The target is a DUF3574 domain-containing protein from Weeksellaceae.

Target sequence: MKKLLTLLVLFLGLGMANAQNEKFNTFYIYNFINTSDAKTAVFTPIVTIQVENADNSEVRHEIHNQFTAYLKDYVKKKMGIDGVATFGRGEVWLRSVELDREEELAYTAKYQKDKKILFTGSDFDFKFVNPKK

Starting minibinder sequence: PNPRLVERYERLYFKLFEIYGYPREGRGPSPSFLRLRRELEQIYNDYAVGRIDDAEFRRRLEEFAEKLRQ

Every structure and effect reported here rests on a computed assessment of the interface, not on measurement.

The first variant makes the swaps E25F and R38G in the binder, whose loop residue Glu25 rests on target Trp93 and whose helix 2 residue Arg38 lies against target Tyr107. Predicted affinity is far lower than for the start, which remains the working design. No reliable binding mode emerges. Glycine removes a side chain and may weaken the helix, but its effect cannot be separated from the loop swap.

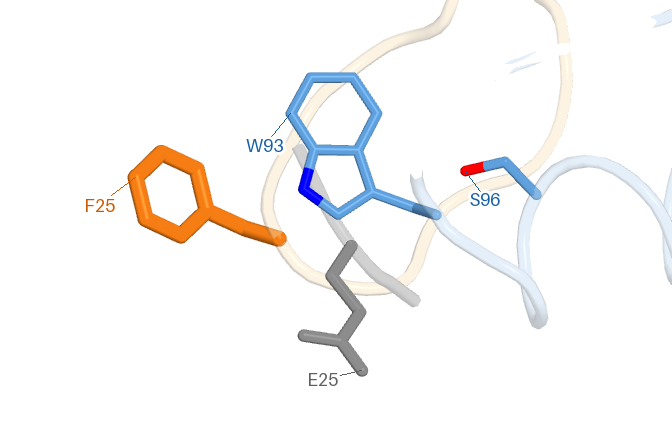
E25F is overlaid on the earlier pose near target Trp93 and Ser96, with the old side chain gray, the new one orange and target residues blue. Dashes in these pictures mark polar contacts in a single prediction; the description keeps to bonds found in a majority of the models.

E10Q and F14L alter helix 1, where Glu10 touches target Phe87 and Phe14 sits among target Arg60, His61, His64 and Phe87. Predicted affinity is higher, and this variant becomes the working design. Gln10 and Leu14 keep those partners except Arg60. Binder Arg11 gains a salt bridge to target Glu58 and contact with His61, while binder Tyr13 loses a hydrogen bond to the target Gly88 backbone. The smaller leucine may let the helix settle more favorably.

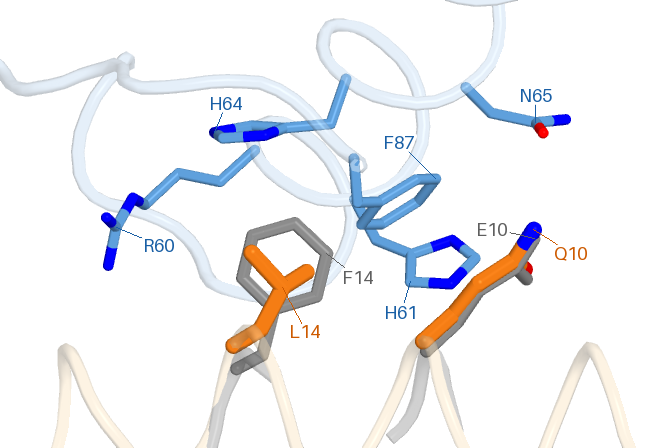
F14L and E10Q are shown with target Arg60, His61, His64 and Phe87.

The next variant pairs L14Y with F17G in helix 1. Leu14 contacts target His61, His64 and Phe87, whereas Phe17 only grazes target Arg60 and Gly88 through Glu91. The result is much lower predicted affinity. Tyr14 retains only His61, adding a hydrogen bond to its backbone, Gly17 has no stable partner, and binder Arg11 loses its contacts. Extra bulk at 14 and flexibility at 17 could both unseat the helix.

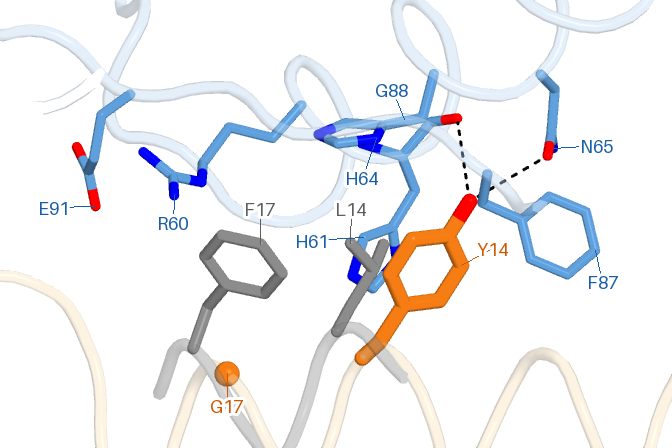
L14Y and F17G appear beside target Arg60, His61, His64, Phe87 and Glu91.

F17D, R38L and E41W replace the lightly engaged Phe17 and two helix 2 residues: Arg38, on target Tyr107, and Glu41, which touches target Thr86 and forms a salt bridge with Arg89. Predicted affinity is far lower. The binder cannot be placed with confidence, so the loss of the charge pair with Arg89 is only one possible cause.

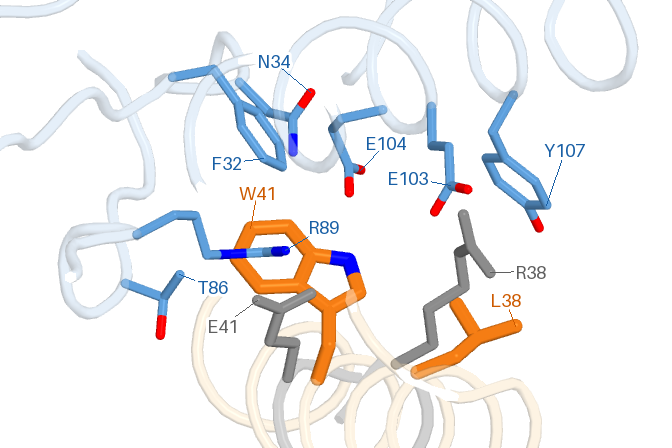
E41W and R38L are drawn with target Thr86, Arg89, Glu104 and Tyr107.

R11N, R37Y and Y44F also span both helices. Arg11 pairs with target Glu58, Arg37 lies against target Arg89 while forming a salt bridge to Asp100, and Tyr44 rests on target Val84. Together the swaps give much lower predicted affinity. There is no dependable structure to inspect, although removing two salt bridges seems a likelier cause than removing a hydroxyl.

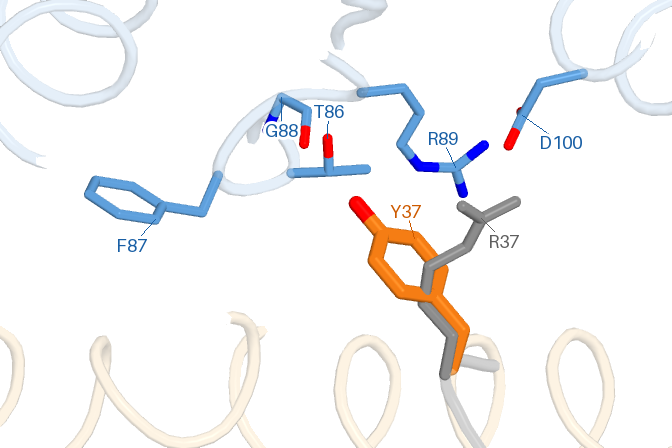
R37Y is overlaid on the earlier pose near target Arg89 and Asp100.

Y13K and N45Y change Tyr13, which contacts target Phe87 and hydrogen-bonds to Arg89, and Asn45 in helix 2, which just reaches target Val84. Predicted affinity ends up far lower. Tyr45 meets target Asn34 and Val84 and hydrogen-bonds to the backbone of Thr35, Ser36 and Ala38. Lys13 hydrogen-bonds to target Thr86 and the Phe87 backbone but brings positive charge close to Arg89. That repulsion and the lost ring may outweigh the added contacts.

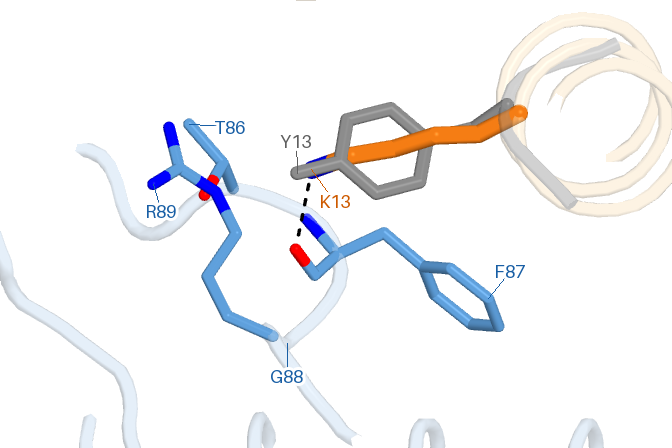
Y13K is shown against target Thr86, Phe87, Gly88 and Arg89.

F17D and R37D put acids in place of Phe17, a marginal contact, and Arg37, the partner of target Asp100. This pair has much lower predicted affinity. Asp17 forms salt bridges with target Arg60 and Arg89 but sits near Glu91, and Asp37 approaches target Glu104. Binder Glu41 also loses its bridge to target Arg89. The new charge pairs probably fail to repay the lost ones and the repulsion between acids.

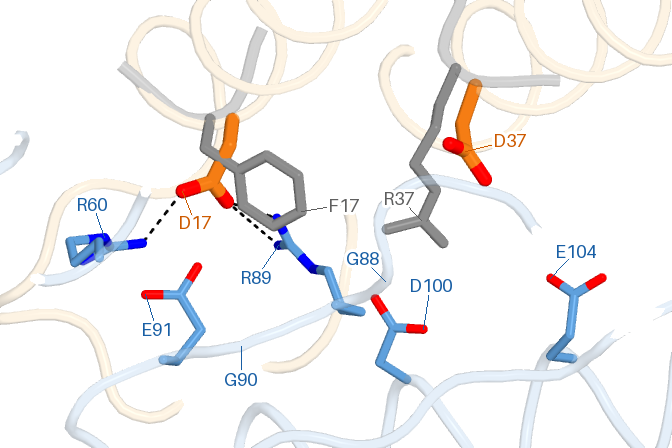
F17D and R37D appear with target Arg60, Arg89, Glu91, Asp100 and Glu104.

E7D, Y22H and R37L affect Glu7 in helix 1, which brushes target His61; Tyr22 in the loop, which lies on target Glu91, Ser96 and Asp100; and Arg37, beside target Arg89 and Asp100. Predicted affinity is lower by a wide margin. The binding mode is too uncertain to assign contacts, though leucine's inability to form the Asp100 salt bridge may contribute.

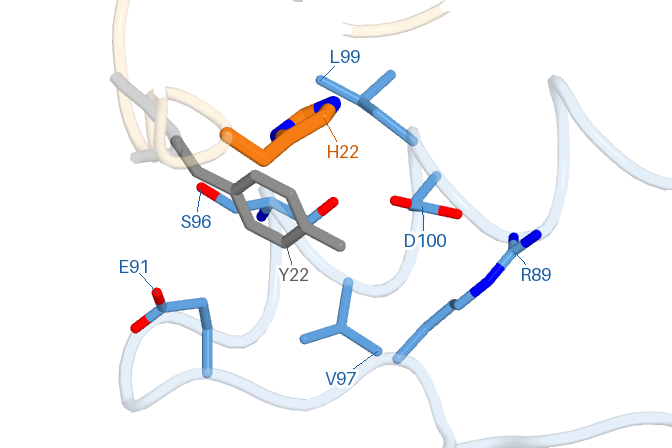
Y22H is overlaid on the earlier pose near target Glu91, Ser96 and Asp100.

R11E, E25Y and L34H come next. Arg11 engages target Glu58 and His61, Glu25 skims target Trp93 and Ser96, and Leu34 in helix 2 leans on target Glu103. The variant shows far lower predicted affinity. The binder shifts, leaving Glu11 and Tyr25 without lasting contacts and His34 just within reach of target Asp100. Reversing the charge opposite Glu58 plausibly encourages that movement.

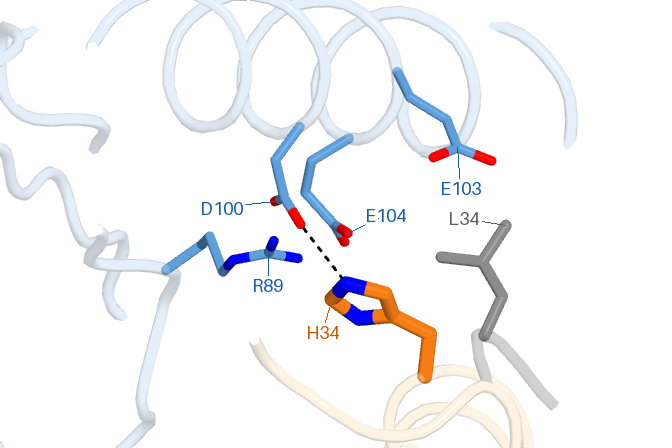
L34H is drawn with target Arg89, Asp100, Glu103 and Glu104.

E18D and L34M replace Glu18 in helix 1, which has no consistent partner, and Leu34, on target Glu103. Predicted affinity comes out higher, and both swaps enter the working design. Asp18 forms a salt bridge with target Arg60, Met34 keeps the Glu103 contact, and binder Asn45 settles onto target Val84. The shorter acid may present its charge better, although methionine could also contribute.

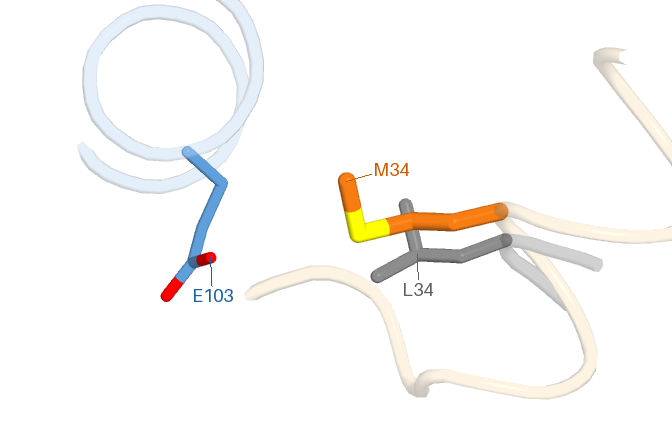
L34M is shown beside target Glu103.

G21Y and R24H lie in the binder loop, where Gly21 makes no regular contact and Arg24 rests on target Trp93, hydrogen-bonding to it through its own backbone. Lower predicted affinity follows. Tyr21 reaches target Glu91 and Ser96, but His24 disengages and binder Tyr22 loses Glu91. The new ring appears to take over a neighbor's contact while the loop gives up another.

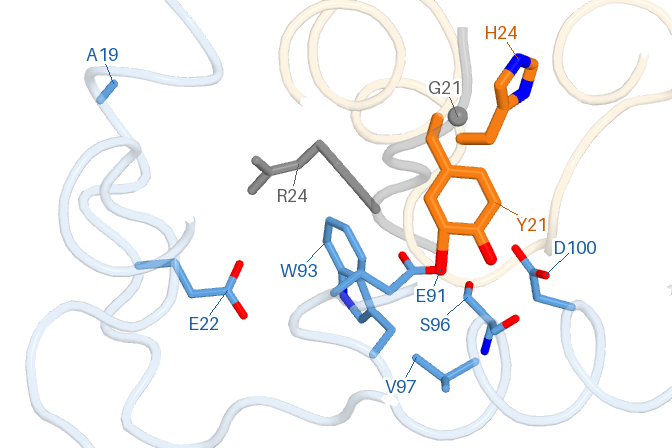
G21Y and R24H appear with target Glu91, Trp93, Ser96 and Asp100.

Y9F, Q10F and L14Y cluster on helix 1. Tyr9 grazes target Thr86 and Phe87, Gln10 hydrogen-bonds to target His61 and touches Phe87, and Leu14 sits among target His61, His64 and Phe87. Predicted affinity is much lower. All three new rings contact Phe87, but binder Arg11 loses its partners and binder Tyr13 its hydrogen bond to target Arg89. Aromatic crowding may displace these polar interactions.

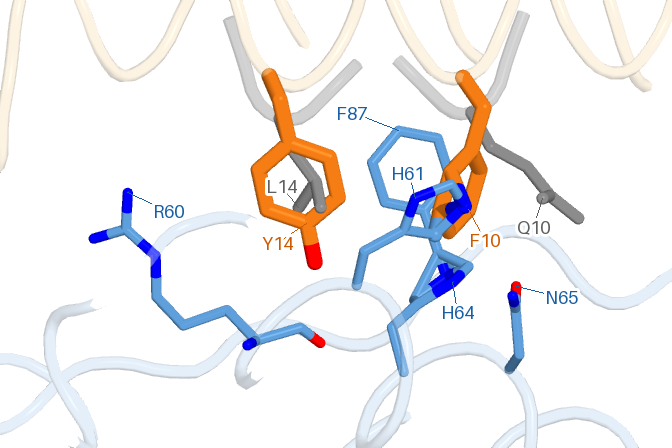
L14Y and Q10F are drawn with target Arg60, His61, His64 and Phe87.

F17I and R37K exchange Phe17, now resting on target Arg89, and Arg37, which contacts both target Arg89 and Asp100. Relative to the working design, predicted affinity is lower. Lys37 preserves the arginine's contacts, including the salt bridge, whereas Ile17 only brushes target Arg60 and Glu91. Poorer packing at 17 is a plausible cause, but lysine may also be an imperfect substitute.

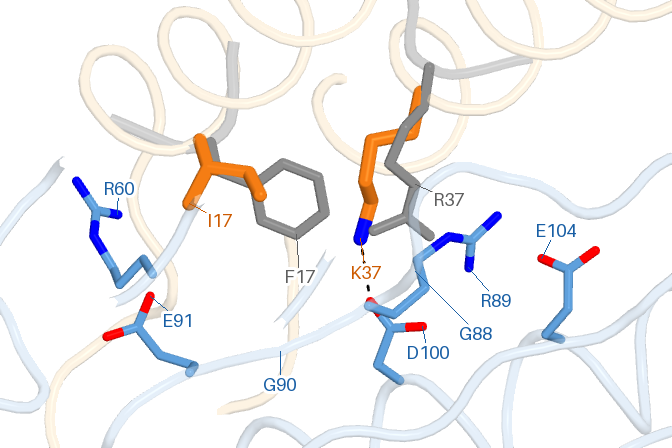
R37K and F17I are shown with target Arg60, Arg89, Glu91 and Asp100.

L14V and R24M change Leu14, in its site by target His61, His64 and Phe87, and Arg24, on target Trp93. The combination yields far lower predicted affinity. Val14 trades His64 for target Ser57 and Arg60, and Met24 scarcely reaches target Ser96. Binder Gln10 and Arg11 lose interactions with His61. A shorter, beta-branched residue may reposition helix 1 while the loop loosens its hold.

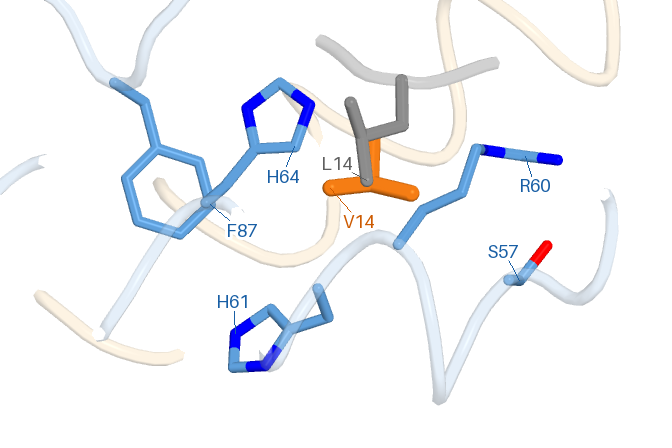
L14V appears among target Ser57, Arg60, His61, His64 and Phe87.

F17Q, Y22P and N45F involve all three binder segments. Phe17 lies on target Arg89, Tyr22 on target Glu91 and Trp93, and Asn45 on target Val84. Predicted affinity is higher, so the working design takes on all three swaps. Gln17 hydrogen-bonds to target Glu91 and the Gly90 backbone, Pro22 contacts target Glu91, Trp93 and Ser96, and Phe45 covers target Asn34, Thr35, Ser36 and Val84. An amide suited to the polar strand, a stiffer loop and broader packing may each help.

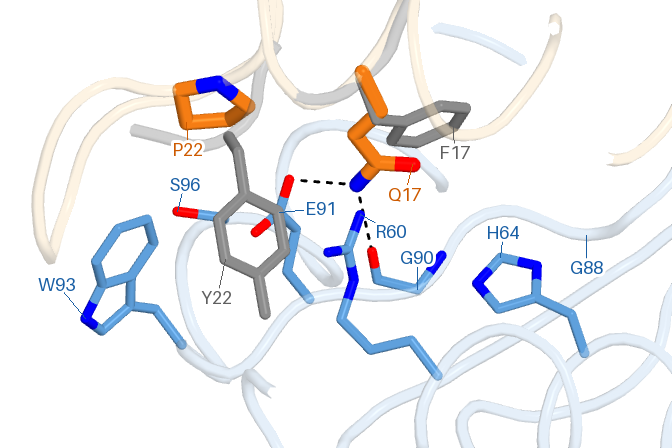
Y22P and F17Q are drawn with target Gly90, Glu91, Trp93 and Ser96.

Y9T, R11L and R37H replace Tyr9, now on target Phe87, and the arginines that pair with target Glu58 and Asp100. This leaves predicted affinity much lower. Thr9 still touches Phe87, but Leu11 finds no stable partner, and His37 hydrogen-bonds to target Arg89 without bridging to Asp100. Binder Gln10 and Tyr13 each lose a hydrogen bond too. The missing salt bridges probably account for part of the loss.

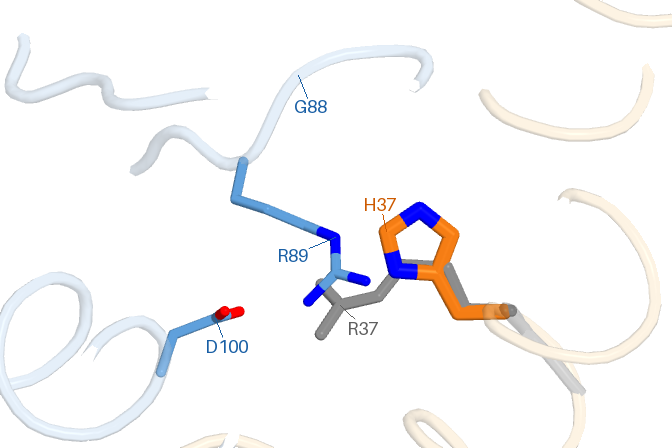
R37H is shown with target Gly88, Arg89 and Asp100.

L14F and R24E act on Leu14, against target His61, His64 and Phe87, and Arg24, now only skimming target Trp93 and Ser96. The pair gives lower predicted affinity. Both new residues keep the same partners, but binder Tyr9 leaves Phe87 and binder Gln10 loses its hydrogen bond to His61. The larger ring may disturb its neighbors, though the loop's charge reversal cannot be excluded.

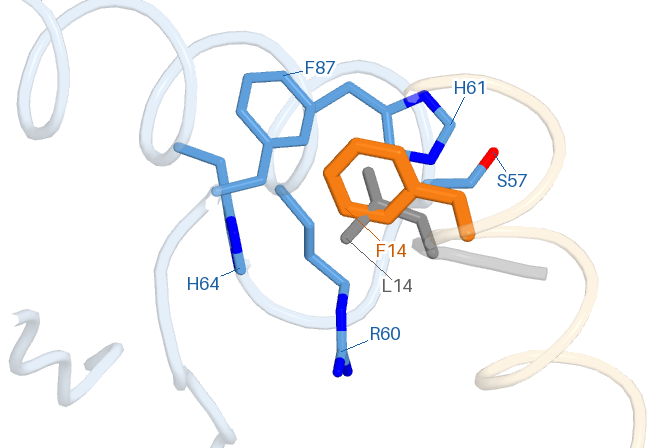
L14F appears beside target Arg60, His61, His64 and Phe87.

L14Y and P29Y change the same leucine and the loop residue Pro29, which rests on target Leu99 and Asp100. Predicted affinity is again lower. Tyr14 keeps the leucine's partners and hydrogen-bonds to target His61, while binder Gln10 loses its own bond to that residue. Tyr29 makes only glancing contacts. The variant seems to exchange one hydrogen bond for another while sacrificing loop packing.

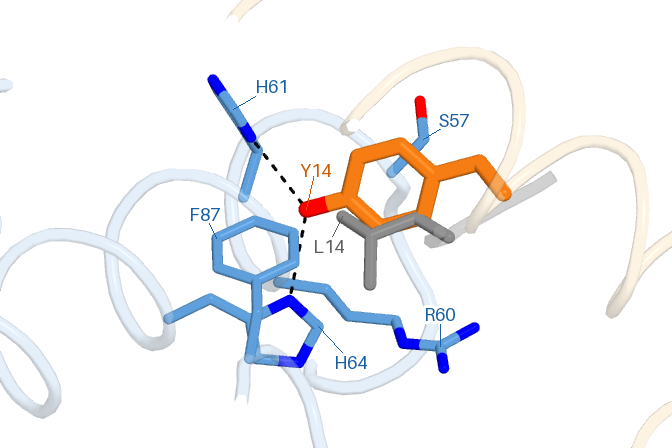
L14Y is drawn with target Arg60, His61, His64 and Phe87.

Y13L and R24F replace Tyr13, which lies on target Phe87 and Gly88 and hydrogen-bonds to Arg89 and the Gly88 backbone, and Arg24, at the fringe of target Trp93 and Ser96. The outcome is lower predicted affinity. Leu13 keeps only Phe87, and Phe24 remains peripheral, which suggests that the tyrosine's ring and hydroxyl are the main loss.

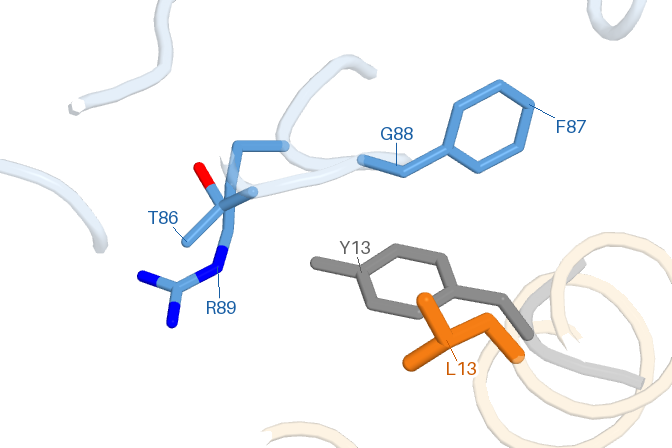
Y13L is shown against target Thr86, Phe87, Gly88 and Arg89.

The best design overall carries E10Q, F14L, F17Q, E18D, Y22P, L34M and N45F, and its predicted affinity is far higher than that of the start, with a confidently modelled interface.

Final sequence: PNPRLVERYQRLYLKLQDIYGPPREGRGPSPSFMRLRRELEQIYFDYAVGRIDDAEFRRRLEEFAEKLRQ

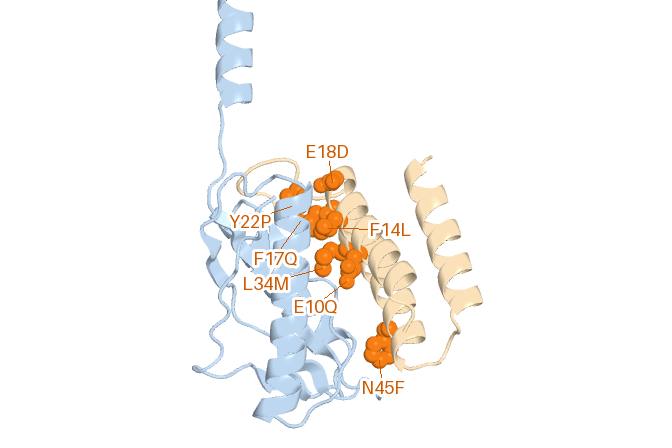
The final complex is shown with the target pale blue, the binder pale orange and side chains that differ from the start as orange spheres.

Because every variant combines swaps, preferences at single positions are inferences. On binder helix 1, the predictions favor a medium-sized hydrophobic residue, Leu14, against target His61, His64 and Phe87, and Tyr13, which both packs and hydrogen-bonds along target Phe87 through Arg89. Around these they favor neutral amides at 10 and 17, facing target His61 and Glu91, a positive charge at 11 for target Glu58, and a short acid at 18 for target Arg60.

In the binder loop, the predictions favor compact prolines at 22 and 29, against target Trp93 and Leu99 respectively. On helix 2, they favor Met34 on target Glu103, Arg37 paired with target Asp100, Glu41 paired with target Arg89, and aromatic rings at 44 and 45 around target Val84. They argue against aromatic residues or valine at 14, lysine or leucine at 13, glycine in the contacting helices, aspartate at 17, and replacing Arg11 or Arg37. Added contacts tend not to raise predicted affinity when they cost the binder its established salt bridges.